Substitutions in a Minibinder against a Bacterial DNA Methyltransferase-Type Repair Protein

The target is methylated-DNA--protein-cysteine methyltransferase from Bacteria, and its sequence is: MTKLFTASFKSPLGFMEVTSTKTHIKGLRFNKGPVKNISDEIPQVLSKCLTQLAEYFGGERKSFSIPVKMEGTPFQQKVWQELQRIPHGKTLSYGELAKKIGNPKASRAVGMANNRNKVSVIVPCHRVIGGDGKLVGYASGLSYKEWLLDHEGIDLESLTFENLLPQ
The starting minibinder is: ETPVTVRLVPREEDGRPYREVRIETDDGDELAVRLEGDLADAELEAVSVEPTESPRMYVVRLVLTDADGNRSLWAVAVPRRRRSQ

Predicted complex (target, then binder):
């Protein structure tokens, strides 16, 4: 049975829960608040992740060197691996990502795999734009995706998030 | 050196007491996080300050412990700034 470790990271967008094994990050997601840990032990991979998250949100880090392991089908694994190749400050459409994984007809399935990413930010699902997020930026404030893209220096007014209307 | 002070500070809102974790730097920068829910009665067990690869920031790590002995580890990014000139 693989032992899991957790920590809470305070980001500008609120708390994130970080979950790891002794060797890999398994989860990273935004939460309403901090979480209780099962163990006081902090594996080196978790400690390194917390430091790199601080550097990323502080504007000092553009790429992560953190091993990630998520369970998924071979197709999902291909999507998540290709996501990690999208550079800081760059985006791909879902169609472009589908083409890069060798299945140009699979844009919808790529979008579904992107939505099942368990390790936000480090596996940069926020860098994929287009049809998957067609439920819409009608909210009165920035979404997490919009904040992260803006943080990376992407001009949101030059993007088309289908129904995102910059003012 | 550790230019950071971390304290639990009692507060009140609408006649209802609560506590905050406050992180203060020599530069006057502060971060305050309200303790709520399962952590409302937690105590500060440990604090460490960790360097990053950037000289412009640290990571402050906190361990909070509730009355049952359950712990919550927090990592908080703290910028290194200087006072206004």
């Amino acid at each position: 049975m693989t032992k899991l470790f957790t920590a809470s990271f305070k980001s500008p967008l609120g708390f994130m829960e970080v979950t790891s094994t002794k060797t890999h990050i398994k989860g990273l997601r935004f939460n309403k608040g901090p979480v209780k840990n099962i163990s006081d032990e902090i594996p080196q991979v978790l400690s390194k992740c917390l430091t790199q998250l601080a550097e990323y949100f502080g504007g000092e880090r553009k790429s992560f060197s953190i091993p990630v392991k998520m369970e998924g089908t071979p197709f999902q694994q291909k999507v998540w691996q290709e996501l990690q190749r999208i550079p800081h400050g760059k985006t791909l459409s879902y169609g472009e990502l589908a083409k890069k994984i060798g299945n140009p007809k699979a844009s919808r399935a790529v979008g579904m795999a992107n939505n099942r990413n368990k390790v936000s930010v480090i596996v940069p699902c926020h860098r994929v734009i287009g049809g998957d997020g067609k439920l819409v930026g009608y909210a009165s404030g920035l979404s997490y995706k919009e904040w992260l893209l803006d943080h990376e220096g992407i001009d949101l007014e030059s993007l088309t998030f289908e129904n995102l209307l910059p003012q | 050196e550790t230019p950071v002070t971390v304290r639990l500070v009692p507060r009140e809102e609408d006649g209802r007491p609560y506590r905050e974790v406050r992180i203060e730097t020599d530069d006057g920068d502060e971060l305050a996080v309200r303790l709520e829910g399962d952590l409302a009665d937690a105590e500060l067990e440990a604090v460490s300050v960790e360097p990053t690869e950037s000289p412009r920031m640290y990571v402050v790590r906190l361990v909070l412990t509730d009355a049952d002995g359950n712990r919550s580890l927090w990592a908080v990014a703290v910028p290194r700034r200087r006072r206004s000139q």
Every structure here, and every gain, loss or null effect, is a computational estimate rather than a measurement.

Round 1 makes two substitutions in the starting design, which serves as the first parent (the best design so far): P to G at position 55, in a loop, and V to R at position 63, in strand 5. The pair is predicted to be damaging, so the parent stays. Neither P55 nor V63 has a steady contact with the target, and R63 only grazes the target's S39 and D40. Elsewhere, the binder's R71 loses a backbone pairing with target N37, and S72 loses its hydrogen bond to the backbone of target V35. Those losses may outweigh new hydrogen bonds from T52 and S54 to target E60.

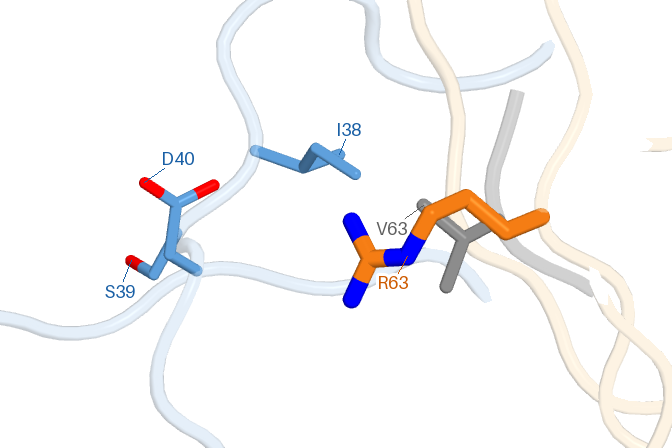
V to R at position 63, near target residues I38, S39 and D40, with the old side chain gray, the new one orange and the target's residues blue. The close-ups each come from a single predicted structure, whose polar contacts are dashed; the description keeps to bonds found in a majority of the models.

Round 2 tries four substitutions: D to N at position 38, M to F at position 57, A to S at position 75 and A to V at position 77. Together they are predicted to be highly deleterious, and the parent is kept. In the parent, D38 rests on target K36, M57 covers A54, E55 and G58, A75 pairs through its backbone with S8 and K10 while touching L50, and A77 sits against A54. The model finds no binding arrangement it trusts for the variant, so the new contacts cannot be read. One likely contributor is the loss of a negative charge beside K36.

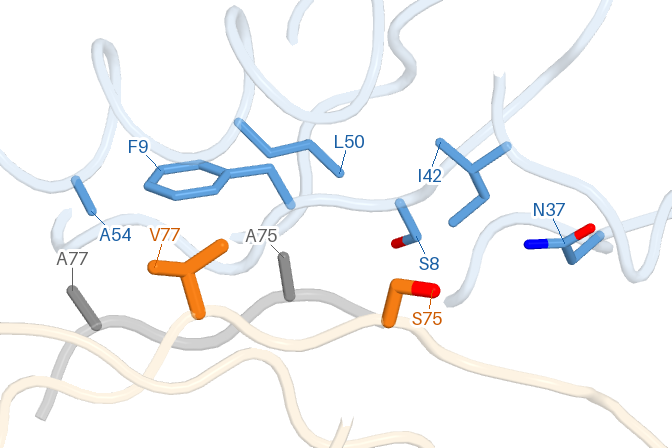
A to S at position 75 and A to V at position 77, with target residues S8, F9, N37, I42, L50 and A54.

Round 3 changes L to T at position 31, D to N at position 66, R to N at position 71 and L to E at position 73. The set is predicted to be severely damaging, and the parent is unchanged. L31 has no steady target contact, but the other three matter in the parent: D66 forms a salt bridge with target K36, R71 forms one with target D40, and L73 lies against A7 and I42. No reliable pose emerges for the variant. Removing charge from both salt bridges and placing an acid among greasy neighbors probably all count against it, though their shares cannot be separated.

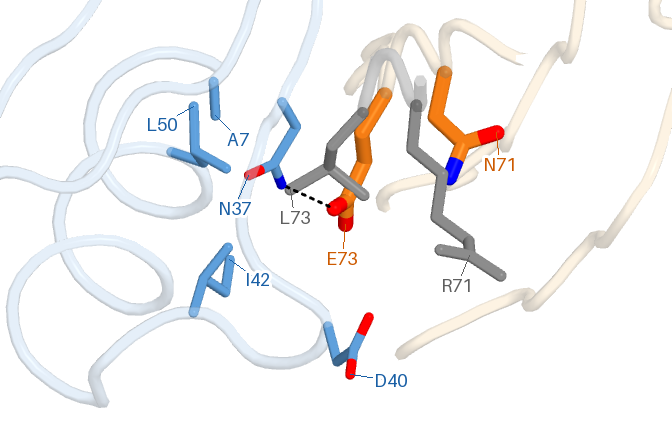
L to E at position 73 and R to N at position 71, with target residues A7, N37, D40, I42 and L50.

Round 4 introduces S to N at position 54, R to Y at position 61, D to Q at position 66 and L to Y at position 73. This combination is predicted to be strongly deleterious, leaving the parent in place. The parent's S54 touches target E60, its R61 hydrogen-bonds to target S47, D66 bridges to K36, and L73 packs against A7 and I42. The variant yields no dependable complex. Q66 is polar but uncharged, so it cannot replace the salt bridge to K36, which may be part of the problem.

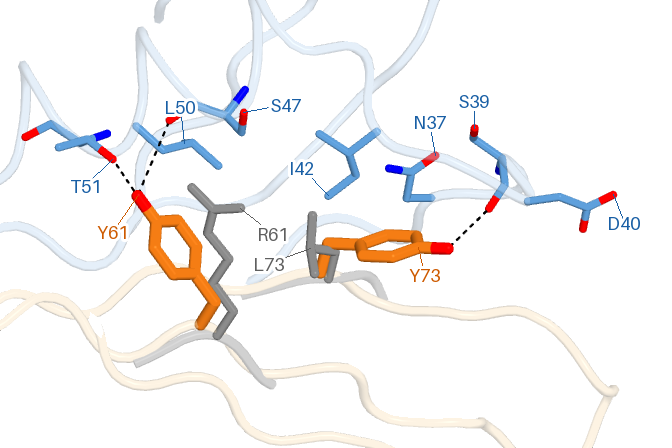
L to Y at position 73 and R to Y at position 61, with target residues N37, S39, D40, I42, S47, L50 and T51.

Round 5 pairs E to F at position 53, in a loop, with R to E at position 71, in strand 6. The outcome is predicted to be very damaging, and the parent survives. The binder's E53 forms a salt bridge with the target's R61, and its backbone hydrogen-bonds to target E55. The binder's R71 forms a salt bridge with target D40. Again there is no trustworthy pose to inspect. The likely trouble is charge: F53 cannot answer the target's R61, and E71 would set an acid against D40.

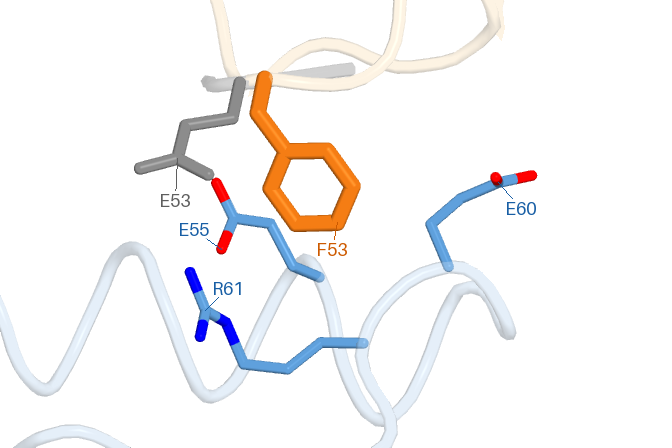
E to F at position 53, with target residues E55, E60 and R61.

Round 6 combines L to D at position 39, L to Y at position 73, A to K at position 75 and A to G at position 77. The group is predicted to be highly damaging, so nothing is carried forward. L39 lies against target P34 and K36 in the parent, while L73, A75 and A77 line strand 6 where it meets A7, I42, L50 and A54. The variant's binding mode is too uncertain to interpret. A plausible factor is K75, which brings a long, charged side chain to a place where a small one touches L50.

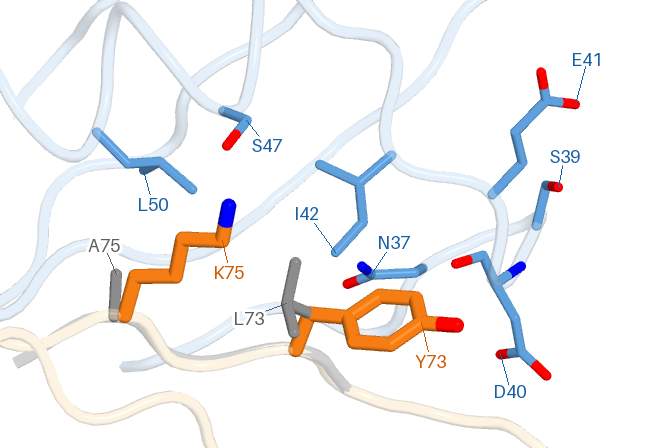
A to K at position 75 and L to Y at position 73, with the variant laid onto the earlier design's pose and target residues N37, S39, D40, E41, I42, S47 and L50 drawn.

Round 7 substitutes D to E at position 38, Y to F at position 58, V to R at position 63 and W to I at position 74. The set is predicted to be advantageous, and the variant becomes the new parent. E38 keeps the contact with target K36 and the same charge as D38. I74, in strand 6, still covers target F15 and P34 with a smaller greasy side chain. Positions 58 and 63 have no steady target contact before or after. S54 gains a hydrogen bond to E60, but L39 loses its contact with K36 and V76 loses K10, so the contacts do not really explain the gain.

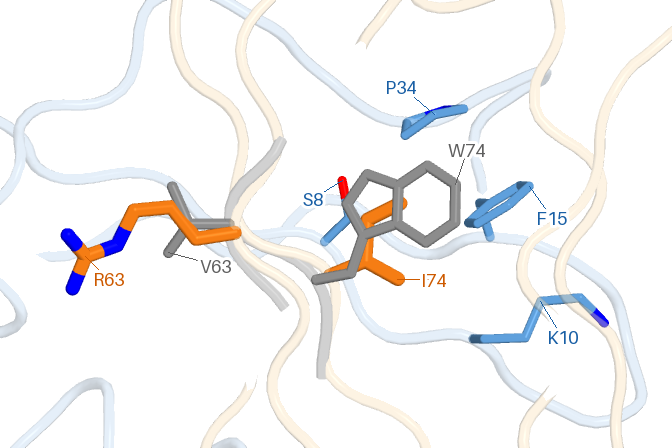
W to I at position 74 and V to R at position 63, with target residues S8, K10, F15 and P34.

Round 8 replaces L with D at position 39 and A with P at position 42, both in loops. The pair is predicted to be neutral, and the parent stays. D39 gives up L39's contact with target P34 and finds no steady partner of its own. Position 42 has none in either design. Small gains elsewhere, a hydrogen bond from R63 to the backbone of target D40 and a contact between A75 and F9, may balance that loss.

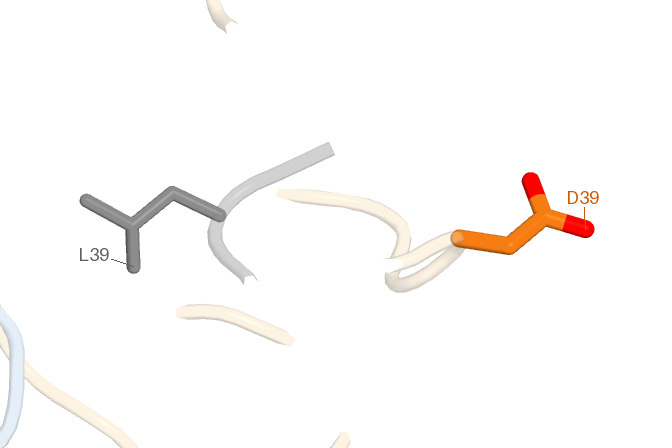
L to D at position 39, with the old binder laid onto the new pose; no target residue is close enough to be drawn.

Round 9 brings E to Q at position 53, M to I at position 57, N to A at position 70 and A to H at position 75. Together they are predicted to be deleterious, and the parent remains. I57 keeps all of M57's neighbors, and H75 keeps both backbone pairings while adding contact with target F9. Q53 keeps its backbone hydrogen bond to E55 but loses the salt bridge with the target's R61, as expected for an uncharged side chain. That loss is a reasonable suspect, though not an isolated one.

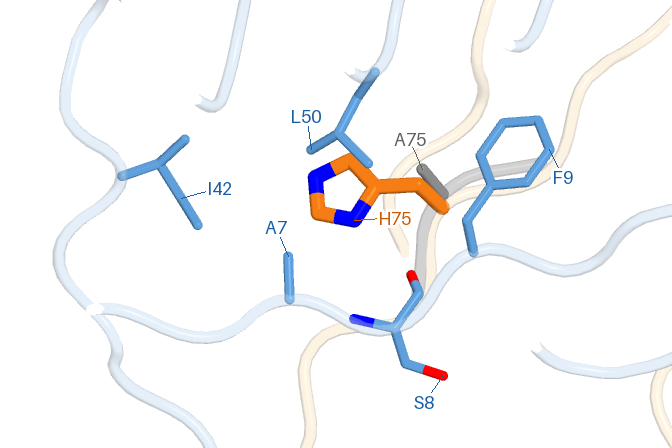
A to H at position 75, with target residues A7, S8, F9, I42 and L50.

Round 10 makes V to M at position 59, in strand 5, and L to F at position 73, in strand 6. The result is predicted to be severely deleterious, and the parent holds. This is puzzling, because both new side chains touch more than the old ones did: M59 settles on target L50 and T51, and F73 adds N37, S39 and E41 to its contacts with A7 and I42. Meanwhile M57 loses E55 and I74 loses F15. These modest losses do not account for so large a drop.

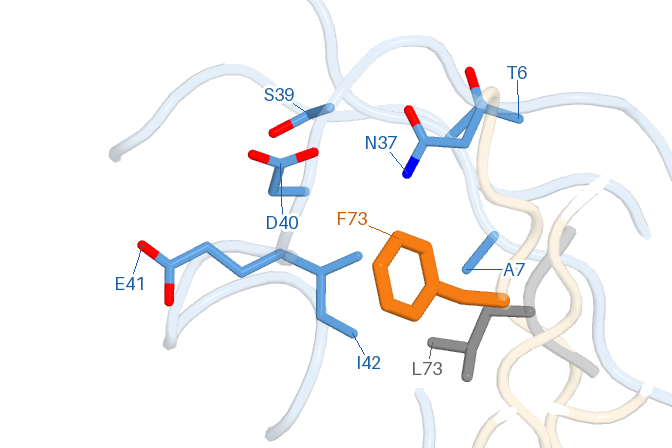
L to F at position 73, with target residues T6, A7, N37, S39, D40, E41 and I42.

Round 11 tests R to I at position 34, E to T at position 36, L to T at position 73 and A to V at position 77. The quartet is predicted to be extremely damaging, and the parent is retained. R34 and E36 make only slight contact with the target, whereas L73 and A77 are part of the strand 6 surface. No credible complex is found for the variant. T73 is smaller and more polar than L73, which probably suits target A7 and I42 less well.

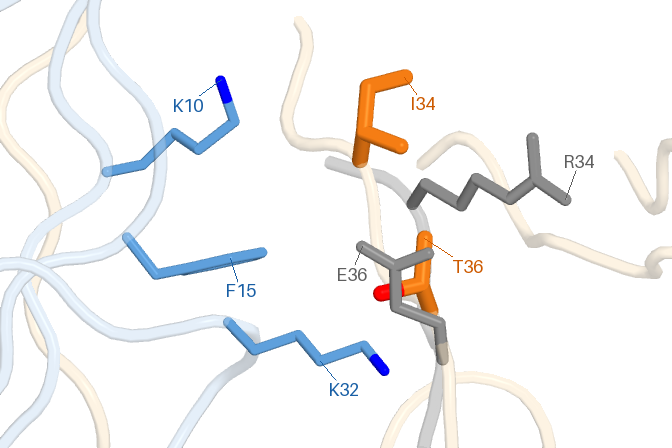
E to T at position 36 and R to I at position 34, with the variant laid onto the earlier design's pose and target residues K10, F15 and K32 drawn.

Round 12 alters P to A at position 3, N to R at position 70, S to I at position 72 and A to V at position 75. The combination is predicted to be strongly damaging, and the parent is kept. Position 3 touches nothing steadily. I72 lies on target P34 and K36 but lacks S72's hydrogen bond to the backbone of V35, and V75 retains the backbone pairing with K10 but not the one with S8. R70 now presses against K36, where two positive charges should repel, a likely part of the cost.

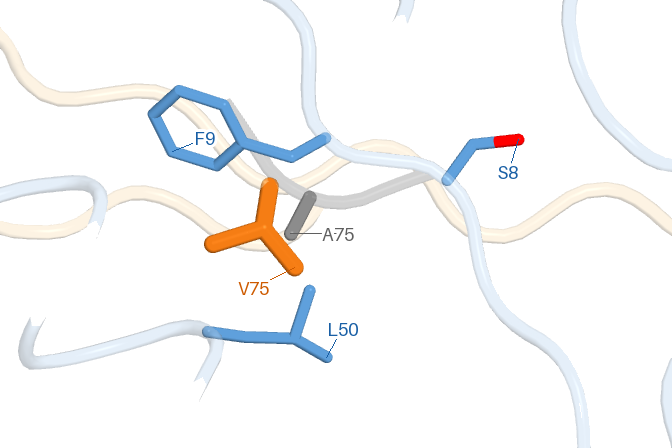
A to V at position 75, with target residues S8, F9 and L50.

Round 13 joins P to G at position 55 with M to L at position 57. The pair is predicted to be tolerated, with no meaningful change, and the parent stays. L57 keeps G58 and E60 but drops the target's A54 and E55, and position 55 still has no steady contact. Around them the trade is mixed: L39 reaches F15 and T52 hydrogen-bonds to E60, while V33 loses F15 and E53 loses its backbone hydrogen bond to E55. Such an exchange is consistent with a flat result.

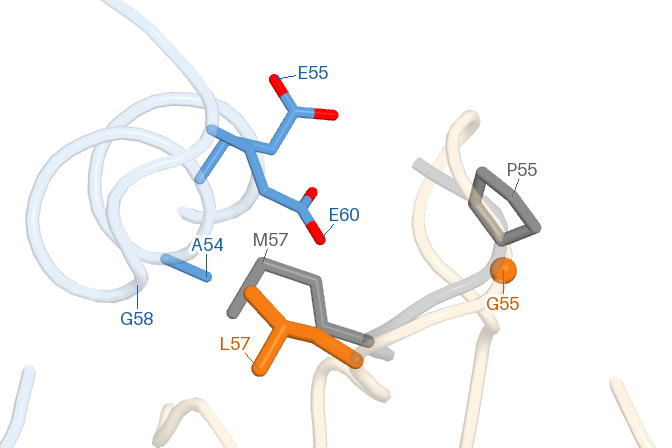
M to L at position 57 and P to G at position 55, with target residues A54, E55, G58 and E60.

Round 14 sets L to D at position 39 beside M to L at position 57. This pair is predicted to be beneficial, and the variant becomes the parent. D39 stays against target P34 and now forms a salt bridge with K36, a natural match of opposite charges that probably helps. L57 keeps A54, E55 and E60, giving up only G58. In addition, R63 hydrogen-bonds to the backbone of D40 and N70 to N37. The two substitutions arrive together, so neither can claim the gain alone.

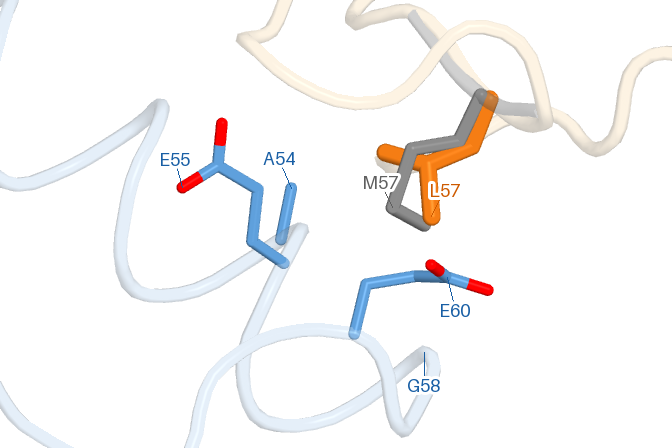
M to L at position 57, with target residues A54, E55, G58 and E60.

Round 15 applies A to Q at position 32, E to D at position 53, R to L at position 61 and A to T at position 75. The group is predicted to be damaging, and the parent remains. D53 preserves every contact of E53, and T75 keeps both backbone pairings. The clearest loss is at position 61 of the binder: R61 touches target I42 and S47 and hydrogen-bonds to S47, while L61 merely grazes I42. A greasy side chain cannot make that hydrogen bond, which may explain part of the decline.

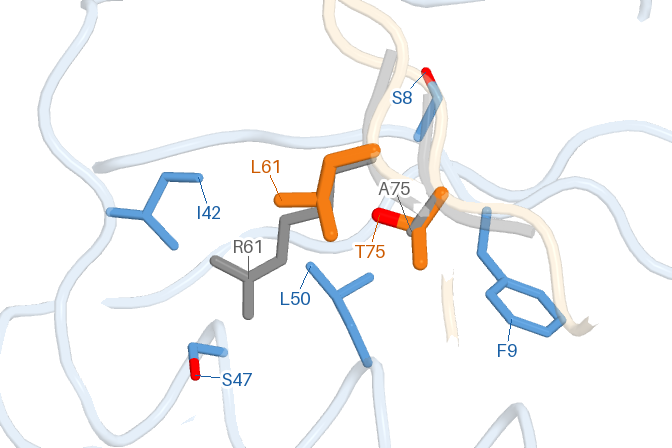
A to T at position 75 and R to L at position 61, with target residues S8, F9, I42, S47 and L50.

Round 16 swaps D to F at position 39, L to R at position 57, R to M at position 71 and A to M at position 75. The four are predicted to be deleterious, and the parent is not replaced. R57 does gain a salt bridge with target E60, and M75 keeps the contacts of A75. But F39 and M71 are uncharged, so the salt bridges to K36 and D40 both disappear, and this probably outweighs the one gained.

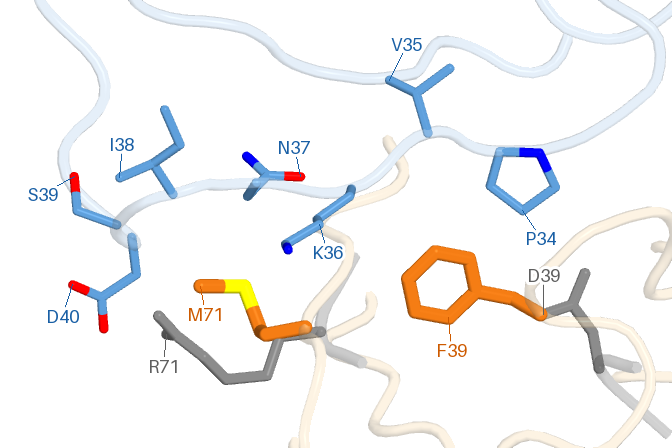
R to M at position 71 and D to F at position 39, with target residues P34, V35, K36, N37, I38, S39 and D40.

Round 17 places T to E at position 52 and P to G at position 55, both in the same loop. The pair is predicted to be severely damaging, and the parent stands. E52 gains a hydrogen bond to target T51, yet the whole binder shifts: V33 loses K10 and F15, and E53 loses its backbone hydrogen bond to E55. T52 had rested against E55, so an acid there may meet repulsion.

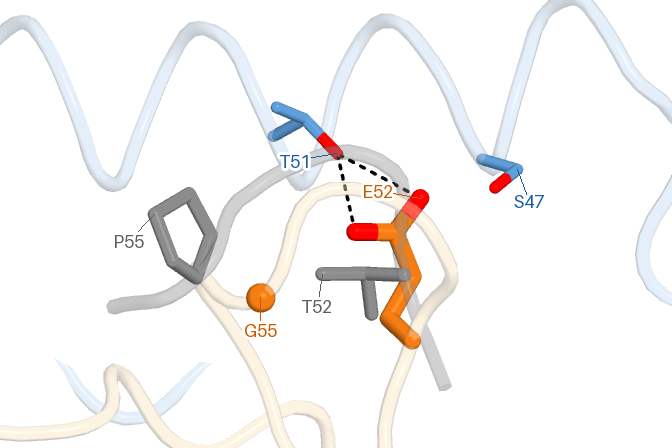
T to E at position 52 and P to G at position 55, with the old binder laid onto the new pose and target residues S47 and T51 drawn.

The best design is therefore the product of round 14, predicted to be a far better binder than the starting design. It differs at positions 38, 39, 57, 58, 63 and 74: ETPVTVRLVPREEDGRPYREVRIETDDGDELAVRLEGEDADAELEAVSVEPTESPRLFVVRLRLTDADGNRSLIAVAVPRRRRSQ

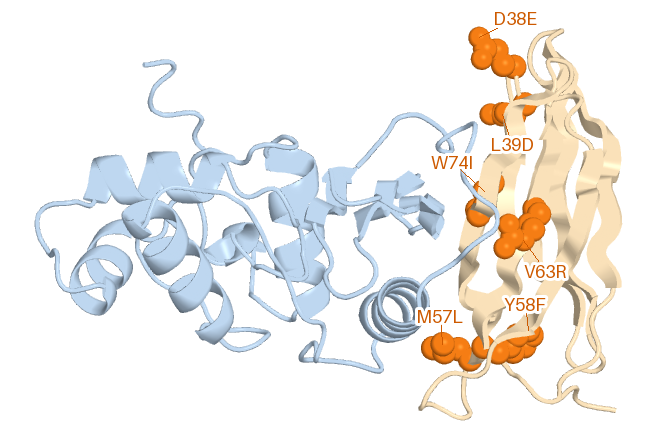
The whole final complex, with the target pale blue, the binder pale orange and the side chains that differ from the start as orange spheres.

What does this target want from a binder? The predictions favor charges that answer its own. Acids at positions 39 and 66 meet K36, E53 meets the target's R61, R56 meets E60, and R71 meets D40. At positions 66 and 71, every replacement tried removes or reverses the charge and falls in a losing round. D39 is neutral in one pairing and part of a gain in another, so its value seems to depend on its company. R63 is similar: it appears in both a losing and a winning set, and in the final design it bridges to D40.

Strand 6 needs greasy or small side chains facing the target. L73 suits A7 and I42, and E, Y, F and T there all accompany large losses. A77 beside A54 does no better as V or G. A75 is best left alone on present evidence, though some replacements keep its backbone pairings. I74 serves well against F15 and P34, and L57 is acceptable against A54 and E55.

The predictions advise against extra positive charge near K36, an acid at position 52, and loss of the binder's R61, which reaches S47. Most substitutions were tested in groups, so these are leanings rather than proven rules for single positions.